User: A phenylalanine surrounded by methionines marks the binding site on the target, Protein C10 from Frankliniella.

The target sequence is: MTEGNIFSRETARAALNCILKAIDQSENASKIKEARDNAGNDMIKRMQFVFPIVMMLQMDVIKEYGFSEGRHGIIQFGQLVRALEREDAEIALLHSKVRSHFLPDIPSSSGASL

The starting minibinder is: DEEAFFIAYYALEFLLSVDERGGRRAKREVSKLARAVGRIARSNRRRRRAVRRAIRYLLAHATDEDDKEVLRLMLRALA

Backbone model:
């Protein structure tokens, strides 16, 4: 069993930061910017042009943290992050930053903030 | 096959982000996404089956009730 460290808060935080660093690399940032510019805020175009780039970066990065390559690893990683973000504001923030690169902007319906 | 997984996973991520904001807007966006996915899937019966299989795969691995609810909505929209 290898799940000890891969289910830790530290692993999730490190992987998310590494994903964000990968997104910010000049080569990747240029590709993502071009794709985002082409897609605008259109959900279908973001799905077609932006998401594959970000997804492949995520899948590549998480291998460094013990997750399997491919579908299994990214599903496992995603569930870890979603479970932890409920109790860790930093993880929630980092996850939101990653998702903001491929999801369209959706204004909050509540608008409330404290 | 990988494309179908990316479509299903993107839809999950999108709907979860909408659901976090809650309310009537979430249901509207679910319907809009389901129609968009259906439009992409309808052009090819094999693609529609692959996307539905990917959603079922995600549902089988889901541990959170919000994930499950979204995935079930997506399956209904593709039926």
């Amino acid at each position: 069993m290898t799940e000890g460290n891969i289910f830790s808060r530290e692993t999730a935080r490190a992987a998310l930061n590494c994903i964000l660093k990968a997104i910010d690399q000049s080569e990747n940032a240029s590709k993502i910017k071009e794709a985002r510019d082409n897609a605008g805020n259109d959900m279908i175009k973001r799905m077609q042009f932006v998401f594959p780039i970000v997804m492949m970066l995520q899948m590549d990065v998480i291998k460094e943290y013990g997750f399997s390559e491919g579908r299994h690893g990214i599903i496992q990683f995603g569930q870890l992050v979603r479970a932890l973000e409920r109790e860790d504001a930093e993880i929630a923030l980092l996850h939101s930053k990653v998702r903001s690169h491929f999801l369209p902007d959706i204004p909050s319906s509540s608008g409330a903030s404290l | 096959d990988e494309e179908a997984f990316f479509i299903a996973y993107y839809a999950l991520e999108f709907l979860l982000s909408v659901d976090e904001r809650g309310g009537r807007r979430a249901k509207r966006e679910v319907s809009k996404l389901a129609r968009a996915v259906g439009r992409i899937a309808r052009s090819n019966r094999r693609r529609r089956r692959a996307v539905r299989r990917a959603i079922r795969y995600l549902l089988a691995h889901a541990t959170d009730e919000d994930d499950k609810e979204v995935l079930r909505l997506m399956l209904r929209a593709l039926a």

How do they meet?

Model: All structures and outcomes here are computational predictions, with no experimental measurement behind them. That phenylalanine, target F51, lies with M43, M47, M55, F102 and L103 in a hydrophobic patch covered by the binder's first helix. Binder helix 2 rests on target I44, and helix 3 on target I75. Each trial mutates the best design so far, called the parent.

User: Verdict on E2Q, F14Y and E20K?

Model: Predicted beneficial, so this becomes the parent. On helix 1, Y14 keeps the phenylalanine's contacts with target M43, L103 and P104 and adds I106. K20 gives up a salt bridge to target R99 but removes a negative charge beside target E85, while Q2 only grazes the surface. Wider packing and less repulsion may both contribute.

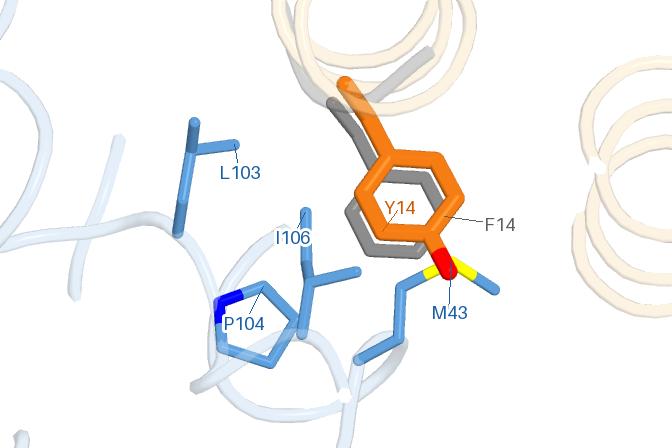
F14Y, with the old side chain gray, the new one orange, and target M43, L103, P104 and I106 blue. Only one of the repeated predictions is pictured each time, with dashes for its possible hydrogen bonds; some don't hold up in repeat predictions, and the text doesn't count them.

User: Is the Y10L, E13S, S17D variant a stronger binder than the parent?

Model: No, it is predicted to be far weaker. Binder Y10 lies against target M43, R46, M47, F51, F102 and L103, whereas leucine reaches only M47 and F51. S13 loses the salt bridges to target R82 and R99. New bridges from D17 to target R99 and K20 to target E85 apparently cannot compensate.

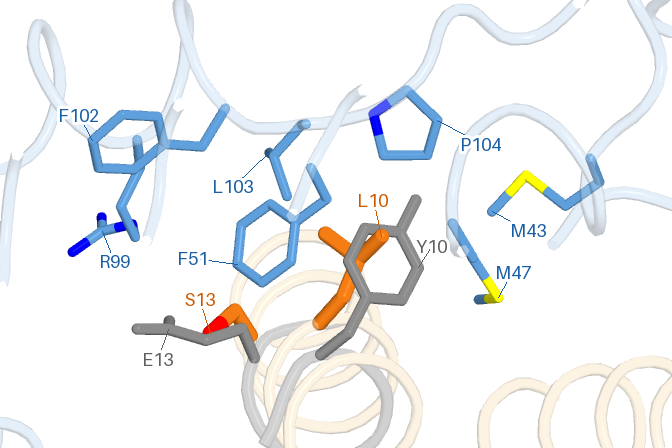
Y10L and E13S with target M43, M47, F51, R99 and F102.

User: Predict the outcome of Y10F and E13I on complex formation.

Model: It is predicted to be favored, and both mutations are kept. F10 retains the tyrosine's packing without its hydrogen bond to the target F102 backbone. I13 trades salt bridges for packing against target F51, R99, F102 and L103. Nonpolar coverage seems to matter more here than those polar links.

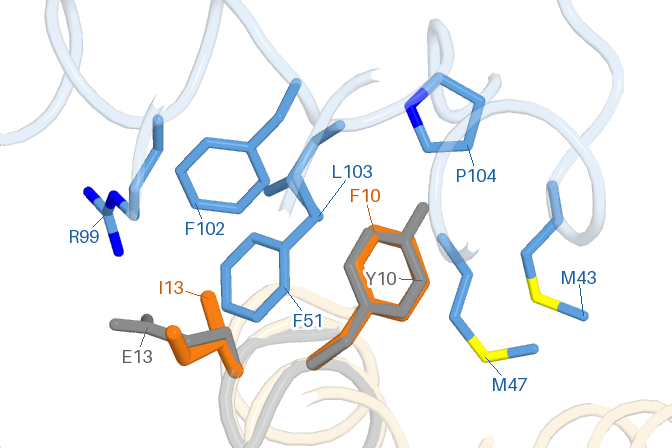
Y10F and E13I with target M47, F51, R99, F102 and L103.

User: Do K32R and I40V compromise binding relative to the parent?

Model: No, predicted binding matches the parent, which stays. On helix 2, either basic residue at 32 merely brushes target M43. The shorter V40 leaves target I44 but still meets Q48.

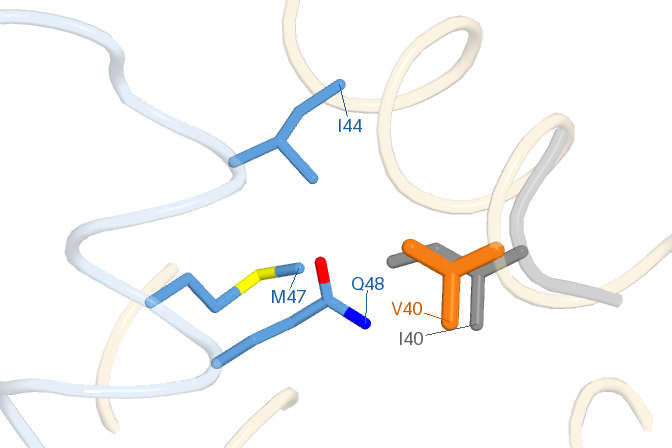
I40V with target I44, M47 and Q48.

User: Is the F10K, L16N, R25N variant a stronger or weaker binder?

Model: Far weaker, by prediction. In the parent, F10 fills the hydrophobic patch, L16 leans on target R82, and R25 hydrogen-bonds to the target P107 backbone. The variant cannot be placed reliably, so its contacts are unknown. Burying lysine's charge in that patch is a plausible cost.

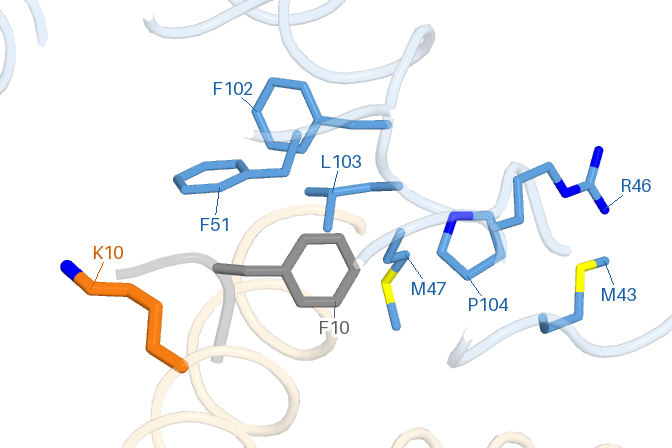
F10K with target M43, R46, M47, F51, F102 and L103.

User: Verdict on H61N and T63Q?

Model: Predicted neutral, so neither is kept. N61 on helix 3 settles against target I75, which histidine only skims. In the following loop, Q63 preserves the backbone hydrogen bond to target Q79 and adds packing there. Hydrogen bonds lost elsewhere, to target R71 and P107, may offset this.

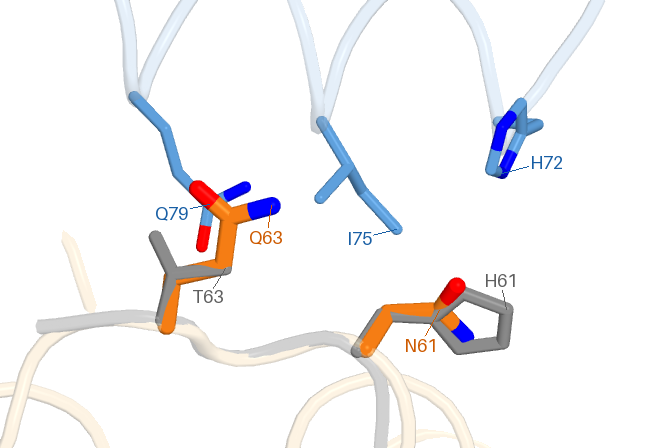
H61N and T63Q with target H72, I75 and Q79.

User: Is the R25T, L33M, I40V variant stronger than the parent?

Model: Yes, it is predicted stronger and becomes the parent. On helix 2, flexible M33 reaches target M47 as well as leucine's partner, M43. T25 loses the bond to target P107, and V40 leaves target I44. Since I40V also appears in a neutral trial, M33 is a likely contributor, though it is not tested alone.

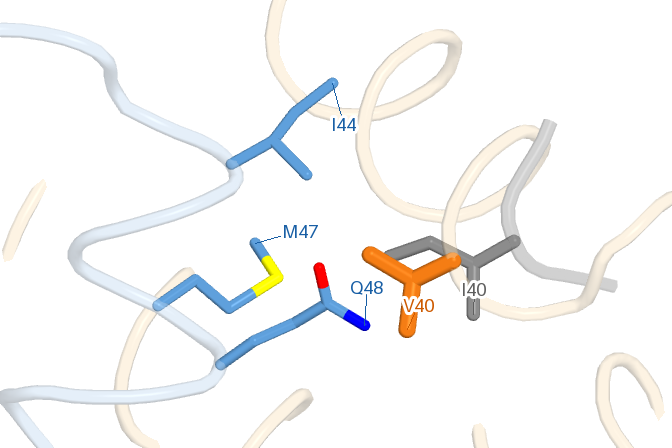
I40V beside target I44, M47 and Q48.

User: What do Y9S and R39F do to complex formation?

Model: They are predicted to leave it unaffected, and the parent stands. On helix 1, S9 still touches target F51 but loses M55 and the hydrogen bond to the I74 backbone. On helix 2, F39 rests on target I44 as arginine does. The ring at 9 appears dispensable, at least in this pairing.

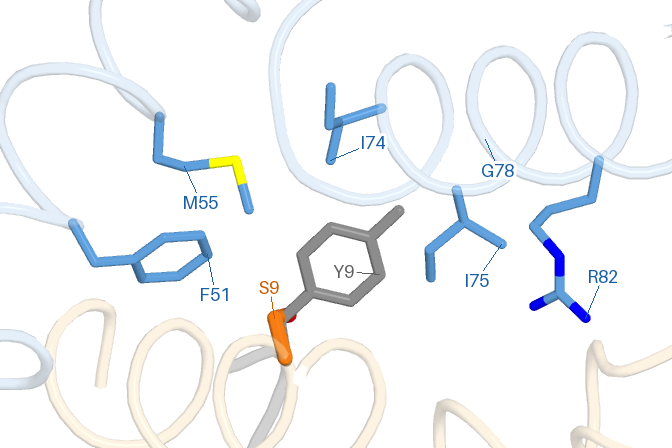
Y9S with target F51, M55, I74 and I75.

User: Do R39W and A62H compromise binding?

Model: No, computed binding matches the parent, so they are not adopted. W39 meets the same target I44 as arginine. Loop residue H62 lies against target I75 and Q79, where alanine hardly reaches Q79, but the added contact brings no evident gain.

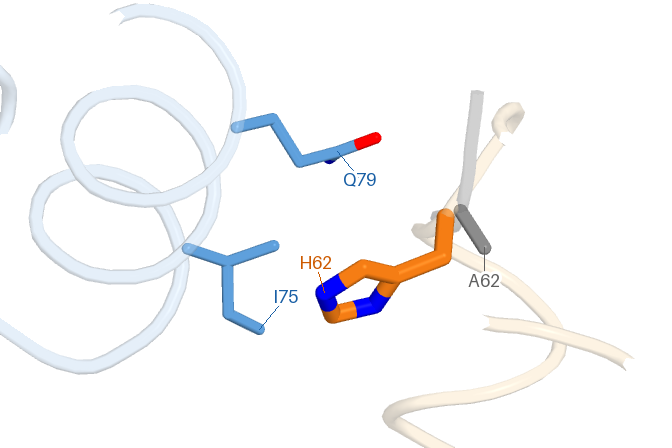
A62H with target I75 and Q79.

User: Is the F5L, F10I variant stronger or weaker?

Model: Much weaker in the prediction. The parent's F5 covers target R71, I74 and I75, while F10 spans the central patch. No dependable arrangement emerges for the variant. Both replacements are hydrophobic, suggesting that ring size or shape matters at one or both positions.

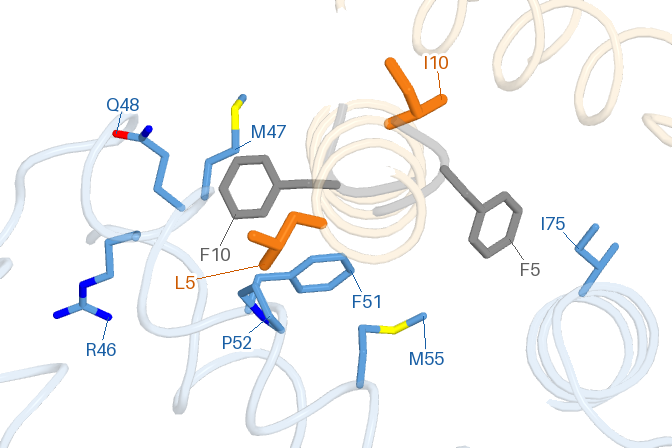
F10I and F5L, laid onto the earlier design's pose, with target M47, F51, M55 and I75.

User: Verdict on Q2V, I7V and F10E?

Model: Predicted to be severely detrimental. In the parent, Q2 is peripheral, I7 touches target M47, and F10 sits among mostly nonpolar side chains. The variant's placement is too uncertain to read contacts from, but glutamate probably suits the ring's surroundings poorly.

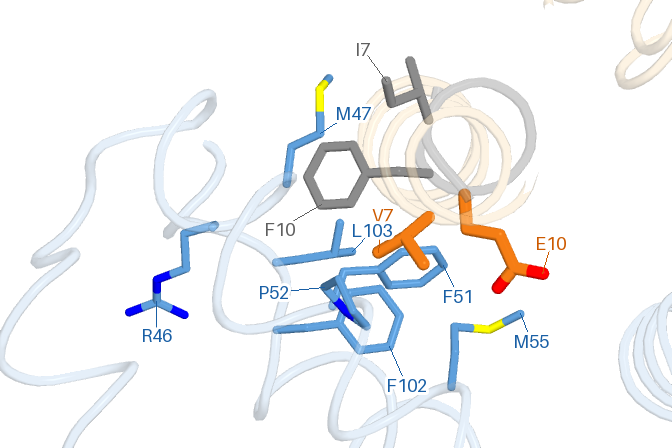
F10E and I7V, laid onto the earlier design's pose, with target R46, M47, F51 and F102.

User: Is the F5M, Y14W variant stronger than the parent?

Model: No, it is expected to be far weaker. M5 keeps target R71 but loses I74 and I75. W14 has the same target partners as tyrosine, M43, L103, P104 and I106. That points toward position 5, although tryptophan's bulk could also cost something.

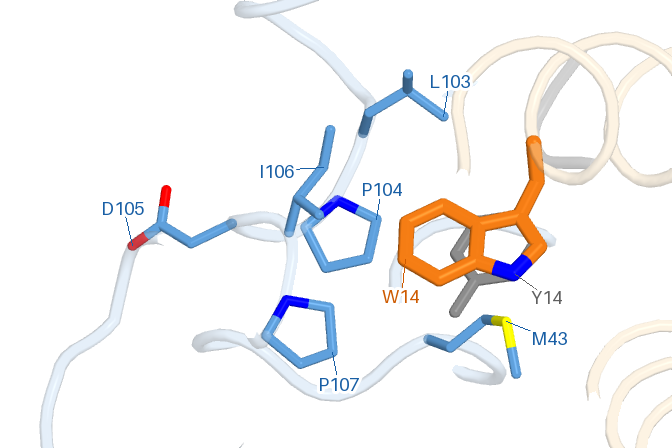
Y14W with target M43, L103, P104 and I106.

User: Predict how S17E, V18A, S43G and Y57E affect complex formation.

Model: It is predicted to be favored, making this the parent. On helix 1, where serine makes only glancing contact, E17 lies along target R99 and L103 and forms a salt bridge with R99. On helix 3, E57 gives up target I75 but adds a salt bridge to R71. A18 grazes target I106, and binder loop position 43 makes no lasting contact either way. Pairing acids with the arginines plausibly explains the gain.

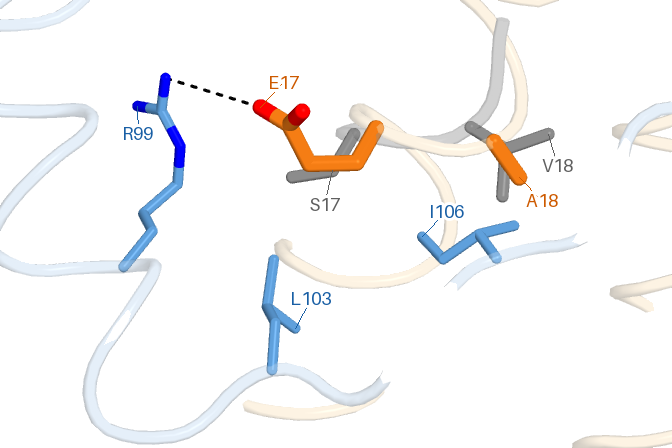
S17E and V18A with target R99, L103 and I106.

User: Do F5K, E29R and L58V compromise binding?

Model: Yes, predicted binding suffers greatly. K5 loses the ring's hold on target R71, I74 and I75, and V58 on helix 3 also leaves I75. R29 on helix 2 nearly loses target I106, and the binder shifts. Lost packing around target I75 is a likely cause.

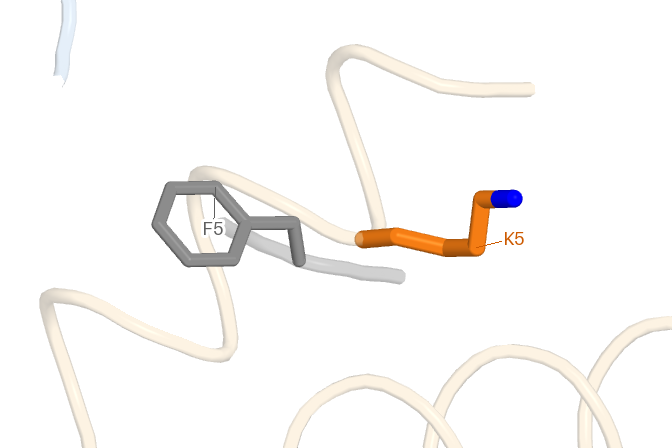
F5K, with the old binder laid onto the new pose and no target residue close enough to draw.

User: Is the L16M, R24E, K32V variant stronger or weaker?

Model: Neither, it is modelled about on par, and the parent stays. V32 makes firmer contact with target M43 than lysine does, while M16 leaves target R82 and E24 loses a faint touch on target S109. These small changes may cancel.

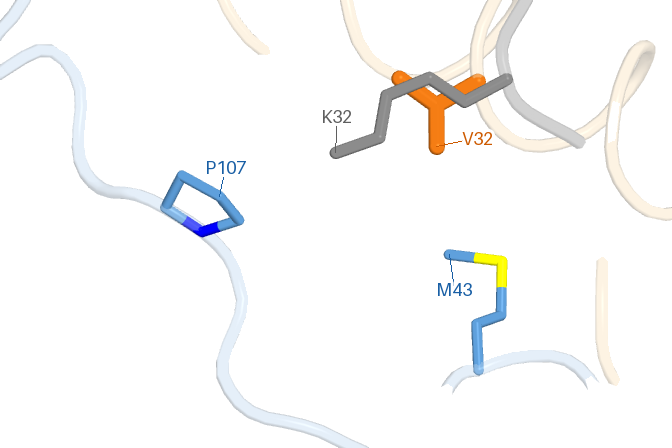
K32V with target M43 and P107.

User: Verdict on F10E and Y14V?

Model: Strongly detrimental, by prediction. E10 retains only target M47 and F51, and V14 only target L103. Removing both rings strips packing from target M43, F102 and P104 and puts a charge on a greasy surface, probably costing on both counts.

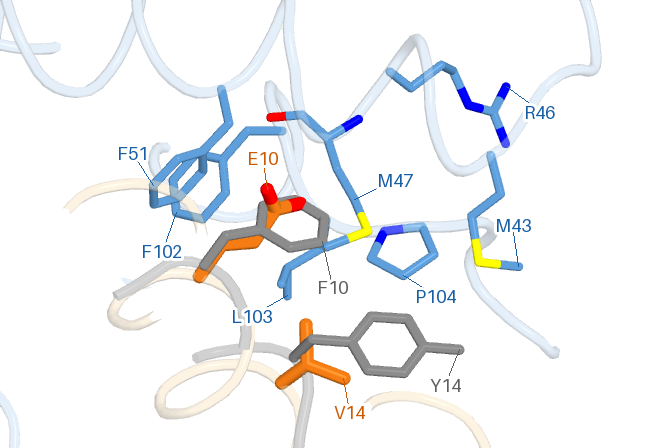
F10E and Y14V with target M43, M47, F51, F102 and L103.

User: Is the F5L, E17L, R21Q variant stronger than the parent?

Model: No, it is predicted to be much weaker. The mutations remove the F5 ring, the acid paired with target R99, and a helix 1 arginine that hydrogen-bonds to the target I106 backbone. Without a trustworthy model of this complex, their effects cannot be separated.

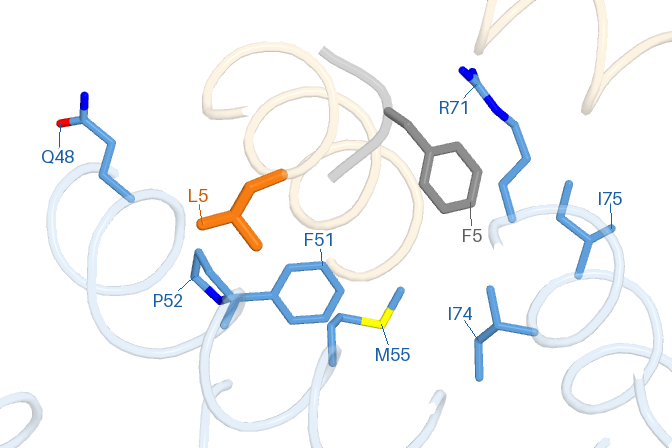
F5L, laid onto the earlier design's pose, with target M55, R71, I74 and I75.

User: Which design is best overall?

Model: The parent formed by S17E, V18A, S43G and Y57E, which also carries E2Q, Y10F, E13I, F14Y, E20K, R25T, L33M and I40V. It is predicted to bind far better than the start, with a confidently modelled interface.

Its sequence is: DQEAFFIAYFALIYLLEADKRGGRTAKREVSKMARAVGRVARGNRRRRRAVRRAIRELLAHATDEDDKEVLRLMLRALA

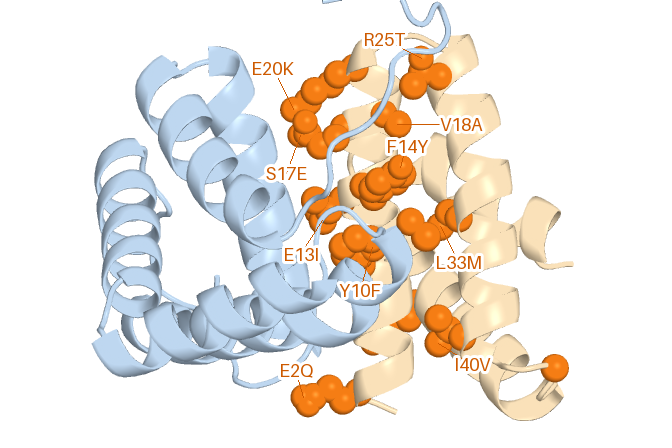
The final complex, with the target pale blue, the binder pale orange, and side chains that differ from the start as orange spheres.

User: What does this target want from a binder?

Model: The predictions favor an aromatic face on helix 1, with F5 against target I74 and I75, F10 amid target M43, M47, F51 and F102, and Y14 along target L103, P104 and I106. Binder F6 also packs broadly around target M55 but is never varied. The better designs add nonpolar I13 and M33 beside this core, and glutamates at 17 and 57 facing target R99 and R71. Because mutations come in groups, these individual roles are inferences.

Binder positions 9, 32, 39 and 61 to 63 tolerate the replacements tried without predicted gain. The thing to avoid is losing the ring at 5 or 10: every variant that does so, whether with a charged or an aliphatic side chain, is predicted to bind far worse.